A protein surface that mixes exposed hydrocarbon with charged side chains poses a double problem: a binder must cover the nonpolar parts while giving any polar group it buries a substitute for water. Such a surface, formed by helices, strands and loops, is the site here on subunit F of a V-type ATP synthase from Bacillota.

Target sequence: MKFFVLSDKPDVYLGMRLAGMDGAVVENRTEALDKIREIVAAKEVGILLITGELMDQCEPELTAIRRDNRLPVMTRISDRSGESATKGLERYVHESLGINL

The binder is a nanobody, numbered sequentially along its chain rather than by an antibody scheme.

Starting sequence: QVQLQESGGGLVQAGGSLRLSCAASGRSSSAKLMGWFRQAPGKEREFVTAITRIRGTTNYADSVKGRFTISRDNAKNTAYLQMNSLKPEDTAVYYCAGVGPPPGSPYRQELYWGQGTQVTVSS

A model of the two together, with the target as the first chain:
């Protein structure tokens, strides 16, 4: 199972990359939706983690994409910054999804 | 692919200032994200700051807010870190980080690191 983090928050992206998770940083809704469509089409990602503000910006298109594709599972994650946010994210993924990173 | 070269490190007295530079070069030198991490002896590498290419969105670690300022010159593919009011606890190796697309994968981005530059703040 492959994880991928998508965020417009540099510290979230970088923190998750240091924890070993693949990902991409984007700066706006258009880039985010293009990236999401690429990720869906590649069929390599099982769980896509998206920071909440960015996820909200991608609606309503994101709902349609999720309806039409069973994978990846798209999960909202915190927009919190810094090392504490990164470690909280890792704990959240483990506790809420039952998956070790 | 992408090469990062830091410069500007050195020895400075507490209260002083330094300016670090990080020049990105190589196959894809238009880094989507550039930033700085630091690592003191016996400690984990910690996030300092980062800046995005298009919007210039910045984030700062709480420990450096108000003292450090990141900027970038996209024409030169160079990021700068202005460090003011330096404290002995800022002593660390400062690593430049950059993010850009790897060859052959349309959706992925790679994280690249510089070799690091030593910053030493004496009391």
């Amino acid at each position: 199972m492959k994880f991928f983090v998508l965020s417009d928050k540099p510290d979230v992206y970088l923190g998750m990359r240091l924890a070993g998770m693949d990902g991409a940083v984007v700066e706006n809704r258009t880039e985010a939706l293009d990236k999401i469509r690429e990720i869906v089409a590649a069929k390599e990602v099982g769980i896509l983690l998206i920071t909440g503000e960015l996820m909200d910006q991608c609606e309503p298109e994101l709902t349609a994409i999720r309806r039409d594709n069973r994978l990846p599972v798209m999960t909202r994650i915190s927009d919190r910054s810094g090392e504490s946010a990164t470690k909280g994210l890792e704990r959240y993924v483990h506790e809420s999804l039952g998956i070790n990173l | 692919q992408v090469q990062l070269q830091e410069s500007g490190g050195g020895l400075v007295q507490a209260g002083g200032s330094l300016r670090l530079s990080c020049a990105a070069s190589g196959r894809s030198s238009s880094a989507k994200l550039m930033g700085w991490f630091r690592q003191a002896p016996g400690k984990e590498r910690e996030f300092v700051t980062a800046i995005t290419r298009i919007r210039g969105t910045t984030n700062y670690a709480d420990s450096v807010k108000g003292r450090f300022t990141i900027s970038r010159d996209n024409a030169k593919n160079t990021a700068y870190l202005q460090m003011n009011s330096l404290k002995p606890e800022d002593t660390a190796v400062y690593y430049c980080a950059g993010v850009g697309p790897p060859p052959g994968s349309p959706y992925r981005q790679e994280l690249y690191w510089g070799q690091g530059t030593q910053v030493t703040v004496s009391s």

All structures and outcomes below are computed predictions that no experiment has verified. Each design makes one substitution in the incumbent, the best binder so far, and is compared with it.

In simulations of the complex, the p.Leu33Pro variant is predicted to bind far less favorably than the incumbent. The binder's Leu33, in CDR1, rests against Pro10, Tyr13, Leu14 and Val25 of the target, a nonpolar patch between helix and strand. With proline, no reliable binding arrangement emerges. Its short ring probably cannot fill the same space and may distort the backbone.

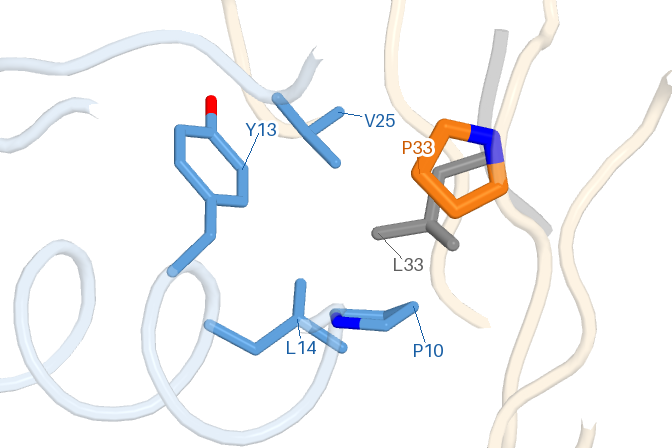
The p.Leu33Pro substitution beside target Pro10, Tyr13, Leu14 and Val25, with the old side chain gray, the new one orange and target residues blue. Dashes in these pictures mark polar contacts in a single prediction; the text follows the consensus of the predictions, so the two can differ.

After p.Arg108Lys, the binder is expected to show about the same affinity as the incumbent. This CDR3 arginine forms a salt bridge with target Asp22 but also lies near the like charge of target Lys2. Lysine loses the bridge and keeps the unfavorable neighbor, which suggests that the bridge contributes little.

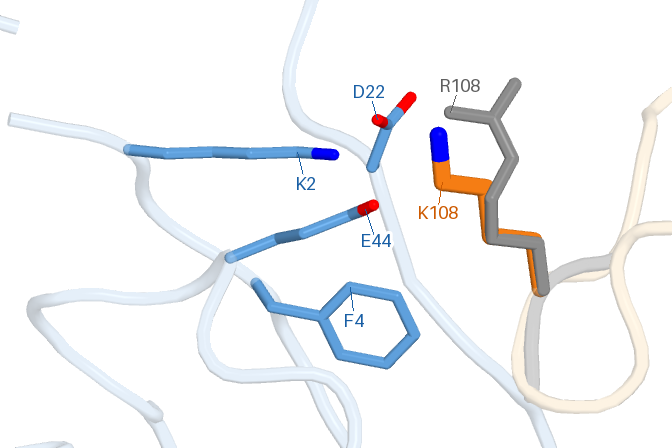
The p.Arg108Lys substitution with target Lys2, Phe4, Asp22 and Glu44.

Carrying p.Arg53Trp, the modelled complex appears about as stable as the incumbent's. Arg53, in CDR2, hydrogen-bonds through its backbone to target Glu27, whereas tryptophan only grazes that residue. Small contacts come and go elsewhere, and neither the bond nor the positive charge seems essential.

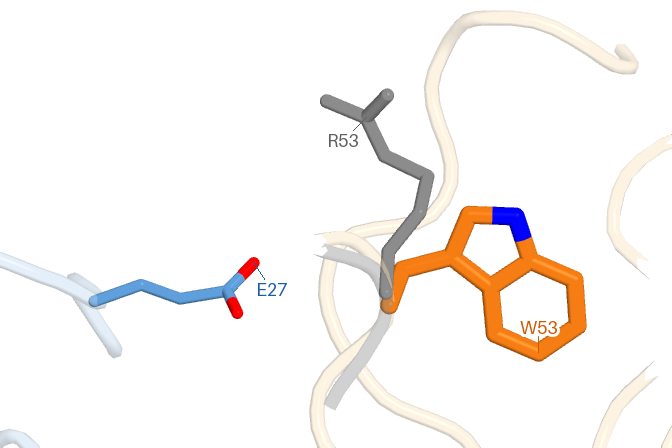
The p.Arg53Trp substitution beside target Glu27.

In simulations, the p.Arg53Lys variant is predicted to bind about as favorably as the incumbent. Lysine preserves both the charge and the backbone hydrogen bond to target Glu27, as might be expected of a conservative exchange where the main chain makes the contact.

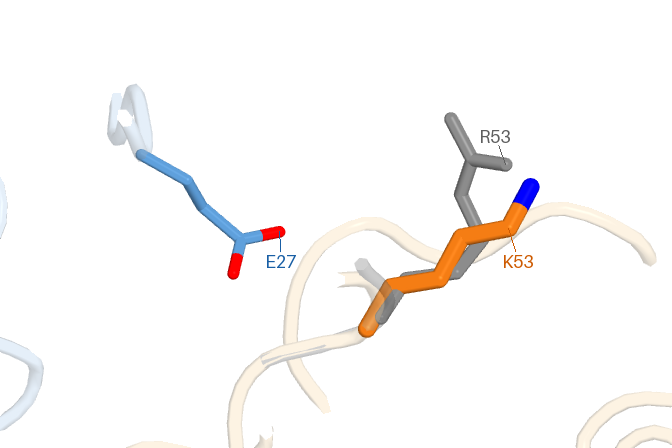
The p.Arg53Lys substitution next to target Glu27.

After p.Gln109Trp, the binder shows a large predicted loss in affinity. In CDR3, Gln109 lies against the target strand at Ala24 and Val25, hydrogen-bonding to the Val25 backbone and, through its own backbone, to target Arg17. The tryptophan variant has no dependable pose. An indole ring is probably too bulky for this close polar fit.

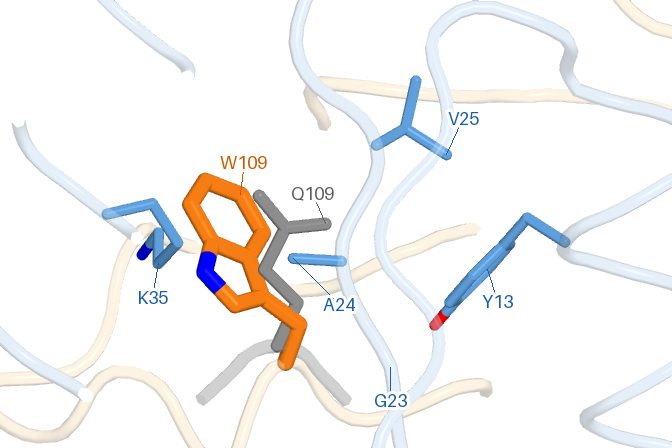
The p.Gln109Trp substitution among target Tyr13, Gly23, Ala24, Val25 and Lys35.

With p.Arg53Ile, the modelled complex appears less stable than the incumbent's. The backbone hydrogen bond to target Glu27 gives way to a glancing contact, and a salt bridge between binder Glu44 and target Lys87 disappears. Tryptophan loses both without penalty, however, so the contacts do not explain the result. Isoleucine's branching next to the backbone may suit this loop poorly.

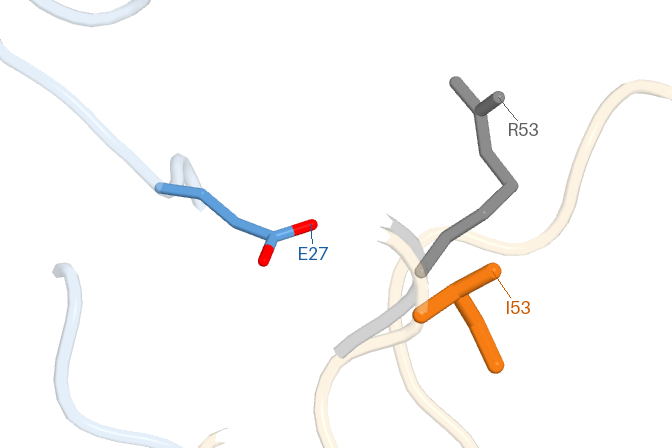
The p.Arg53Ile substitution near target Glu27.

Simulations predict that the p.Ile54Val variant binds about as favorably as the incumbent. Ile54 of CDR2 leans on target Glu27 and hydrogen-bonds to it through the backbone. Valine does both, so the extra carbon of isoleucine seems dispensable.

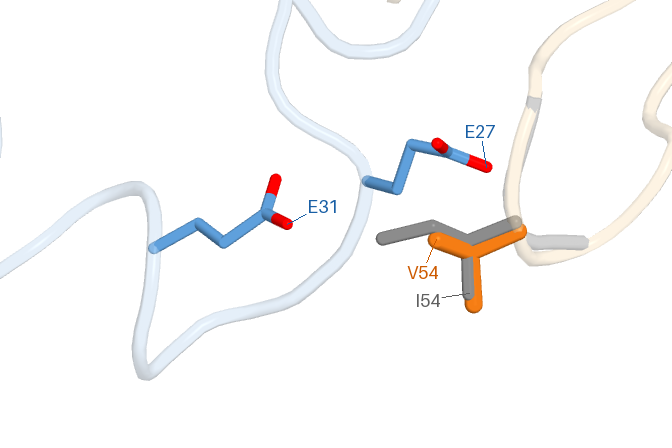
The p.Ile54Val substitution with target Glu27 and Glu31.

After p.Leu33Ile, the binder is predicted to lose affinity relative to the incumbent. Isoleucine still touches target Pro10, Tyr13 and Val25 but no longer reaches Leu14. Because the two side chains are isomers, the loss points to shape: leucine branches farther from the backbone and apparently fits the patch better.

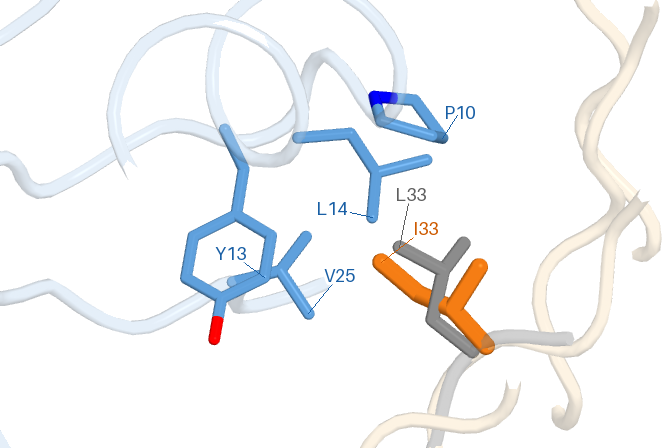
The p.Leu33Ile substitution against target Pro10, Tyr13, Leu14 and Val25.

Carrying p.Gln109Pro, the complex appears far less stable in the model than the incumbent's, and no convincing pose is found. Proline lacks a polar side chain to replace glutamine's bond to the backbone of target Val25. It also removes a backbone NH and stiffens CDR3, plausibly spoiling the fit along the target strand.

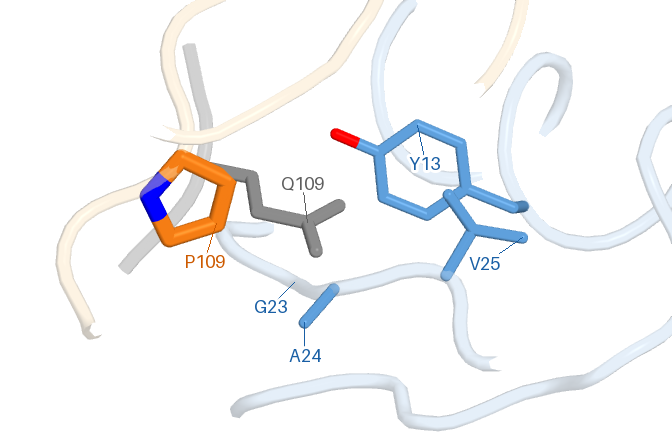
The p.Gln109Pro variant laid onto the earlier design's pose, with target Tyr13, Gly23, Ala24 and Val25.

From simulations, the p.Ile54Phe variant is expected to bind about as well as the incumbent. Phenylalanine retains the packing and the backbone hydrogen bond with target Glu27. Since both a smaller and a larger nonpolar residue serve, this side chain is probably not tightly enclosed.

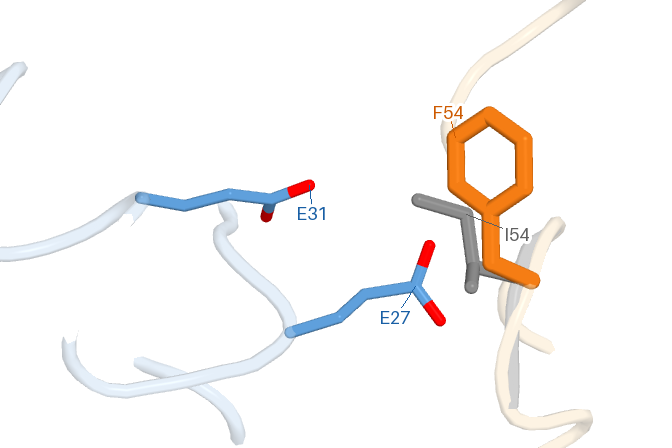
The p.Ile54Phe substitution beside target Glu27 and Glu31.

After p.Glu110Asp, predicted affinity is roughly on a par with the incumbent's. Glu110 of CDR3 makes only marginal contact with target Arg17, while the shorter aspartate forms a salt bridge with it. A surface ion pair must displace water from both charges, which may explain why a new one brings no clear gain.

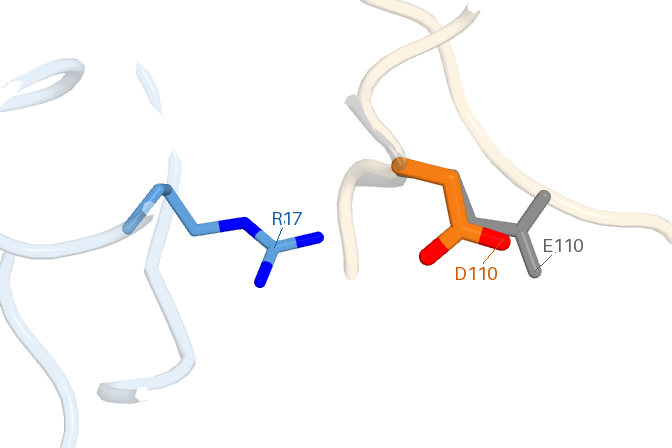
The p.Glu110Asp substitution beside target Arg17.

With p.Leu33Ser, the computed complex appears much less stable than the incumbent's, and the binder has no well-defined placement. Small, polar serine probably leaves a gap where leucine covers target Pro10, Tyr13, Leu14 and Val25, whose hydrocarbon offers little to a hydroxyl group.

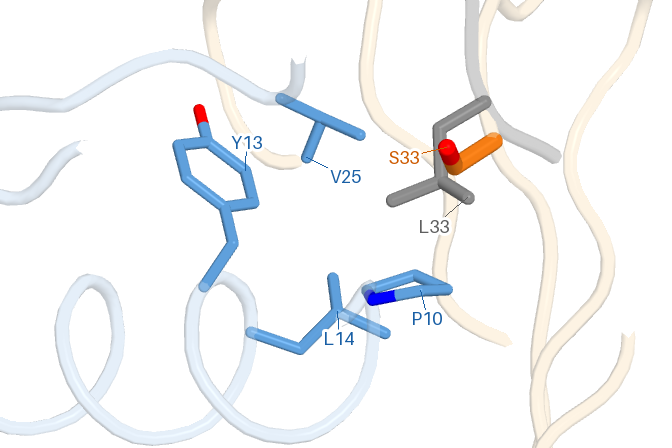
The p.Leu33Ser substitution facing target Pro10, Tyr13, Leu14 and Val25.

In simulations, the p.Tyr107Leu variant is predicted to bind more favorably than the incumbent. Tyr107 of CDR3 contacts target Phe4, Glu38, Ile39, Ala42 and Glu44, hydrogen-bonding to the last. Leucine gives up the target's Ala42 and Glu44, keeps the others and gains a backbone hydrogen bond to target Lys35. Nearby, binder Arg108 moves away from target Lys2, though toward the equally positive Arg17. A compact aliphatic group may let the loop settle better between strand and helix. This design becomes the incumbent.

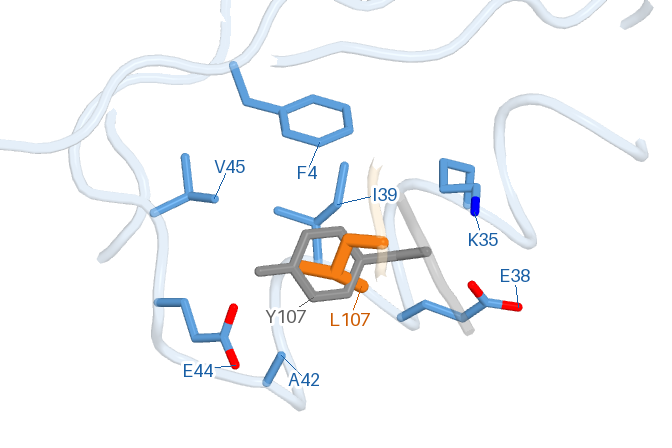
The p.Tyr107Leu substitution with target Phe4, Lys35, Glu38, Ile39, Ala42, Glu44 and Val45.

After p.Leu111Asn, the binder is expected to suffer a large loss in affinity relative to the new incumbent. Leu111 of CDR3 covers Leu14 and Leu18 on a target helix, and with asparagine no trustworthy pose remains. The amide is similar in size but would find no hydrogen-bonding partners on those leucine side chains.

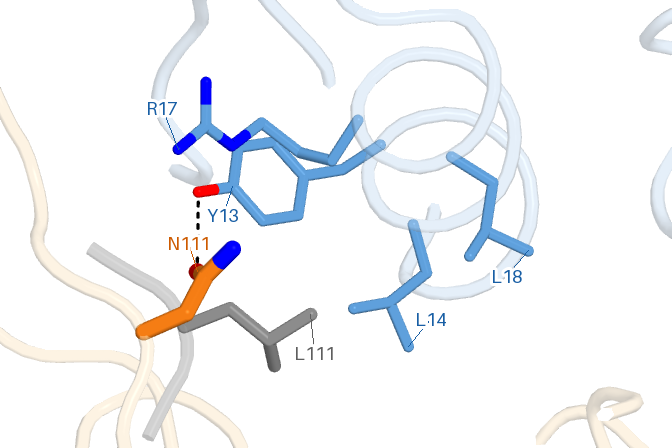
The p.Leu111Asn substitution near target Tyr13, Leu14, Arg17 and Leu18.

Carrying p.Leu111Ile, the modelled complex appears more stable than the incumbent's. Isoleucine meets the same target residues, Leu14 and Leu18, so the contacts alone do not account for the gain. A closer fit or a better-ordered backbone is possible. The exchange that costs predicted affinity at binder position 33 thus helps here, and it joins Leu107 in the incumbent.

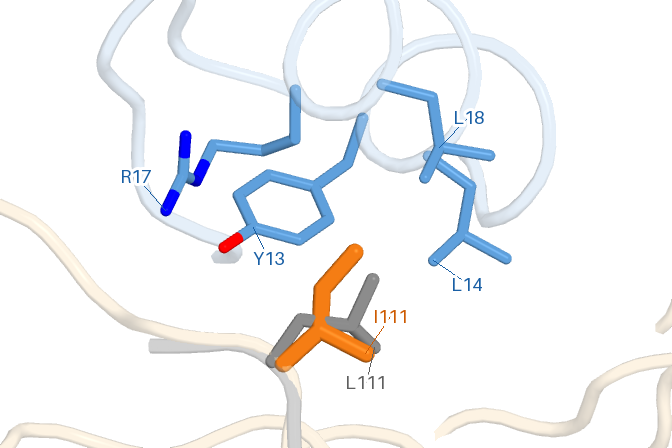
The p.Leu111Ile substitution against target Tyr13, Leu14, Arg17 and Leu18.

In simulations, the p.Leu33Asp variant is predicted to bind far less favorably than the incumbent, with no credible pose. Leu33 now sits on target Pro10, Leu14 and Val25. Aspartate would bring a charge onto this nonpolar patch, probably paying heavily to shed its water with nothing to compensate.

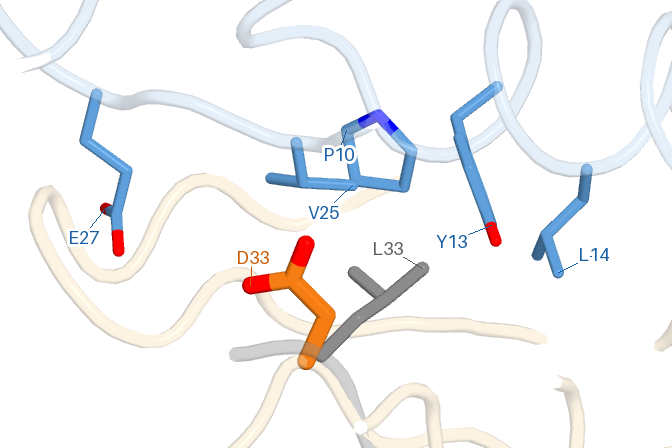
The p.Leu33Asp variant laid onto the earlier design's pose, with target Pro10, Tyr13, Leu14, Val25 and Glu27.

After p.Leu33Phe, predicted affinity falls far below the incumbent's, and the model cannot place the binder with any certainty. Phenylalanine is hydrophobic, but its broad, rigid ring probably overfills the space that leucine occupies against target Pro10, Leu14 and Val25. Nonpolar character alone seems insufficient.

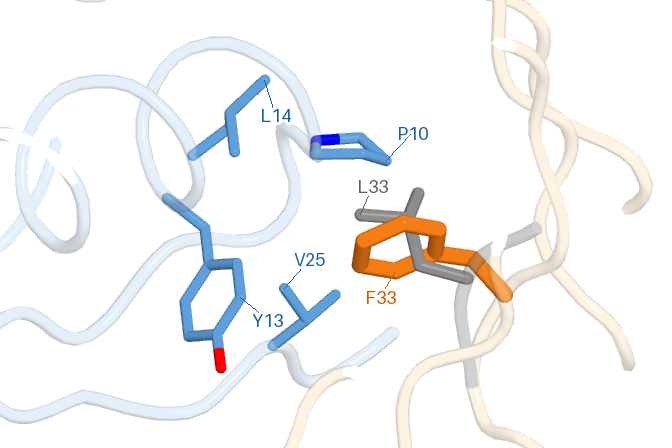
The p.Leu33Phe substitution amid target Pro10, Tyr13, Leu14 and Val25.

With p.Arg55Lys, the computed complex appears about as stable as the incumbent's. Arg55 of CDR2 rests on target Glu27 and hydrogen-bonds to it through the backbone. Lysine keeps that bond and trades the packing for a hydrogen bond to the Glu27 main chain, an apparently even exchange.

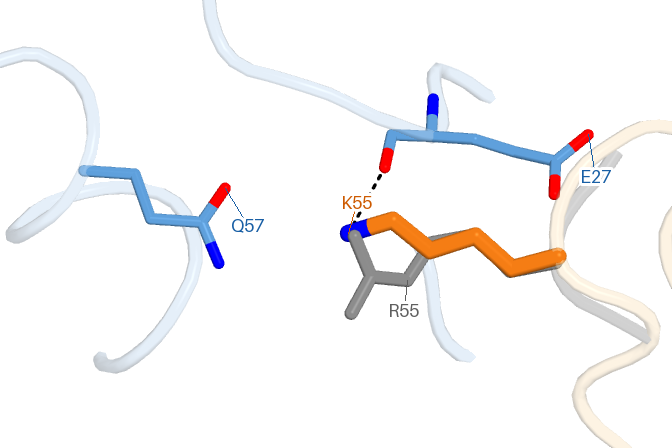
The p.Arg55Lys substitution with target Glu27 and Gln57.

From simulations, the p.Gln109Asp variant is expected to bind more favorably than the incumbent. By this stage Gln109 hydrogen-bonds through its backbone to target Tyr13, Gly23 and Arg17, and through its side chain to the main chain of target Val25. Aspartate keeps these bonds except the one to Arg17, and lies against target Tyr13 and Ala24 instead of Ala24 and Val25. Elsewhere, binder Lys32 exchanges a salt bridge with target Glu31 for a bond to the Val25 backbone, and binder Arg108 comes to rest on target Phe4. A short carboxylate, a strong hydrogen-bond acceptor, may fit the strand edge more snugly. The substitution is retained.

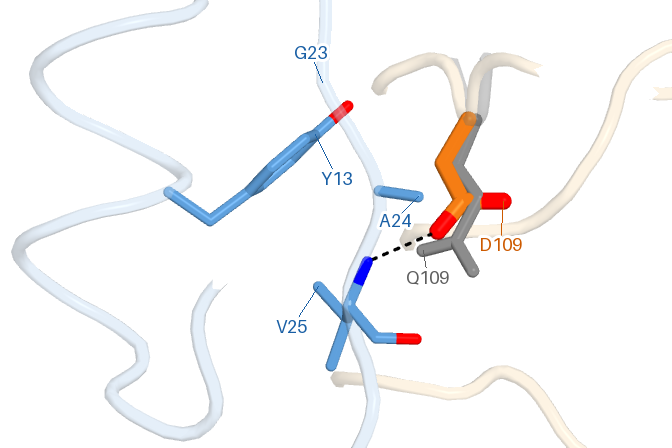
The p.Gln109Asp substitution with target Tyr13, Gly23, Ala24 and Val25.

The best design overall is therefore p.Tyr107Leu/p.Gln109Asp/p.Leu111Ile, with all its changes in CDR3. It has a confidently modelled interface and is predicted to bind far more favorably than the starting nanobody.

Final sequence: QVQLQESGGGLVQAGGSLRLSCAASGRSSSAKLMGWFRQAPGKEREFVTAITRIRGTTNYADSVKGRFTISRDNAKNTAYLQMNSLKPEDTAVYYCAGVGPPPGSPLRDEIYWGQGTQVTVSS

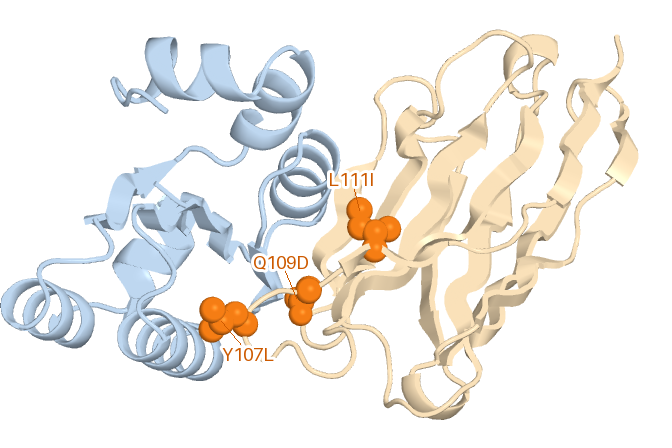
The whole final complex, with the target pale blue, the binder pale orange and the side chains that differ from the start as orange spheres.

Against this target, the predictions favor well-fitted aliphatic side chains around a compact polar anchor. Binder position 33 calls for leucine on target Pro10, Leu14 and Val25; isoleucine is poorer, and proline, serine, aspartate and phenylalanine are much poorer. Position 111 needs a nonpolar group over target Leu14 and Leu18, preferably isoleucine and not asparagine, alongside the untested framework contacts of binder Phe37 and Phe47. At position 107, leucine is favored over tyrosine against target Phe4, Glu38 and Ile39. Position 109 does best with aspartate bonding to the target strand, and tryptophan and proline should be avoided there.

Binder positions 53 to 55 hold target Glu27 largely through their backbone and accept the replacements tried, apart from isoleucine at 53. Making or breaking a salt bridge at binder position 108 or 110 changes little, so the predictions favor attending to side-chain shape and backbone hydrogen bonds before surface charge.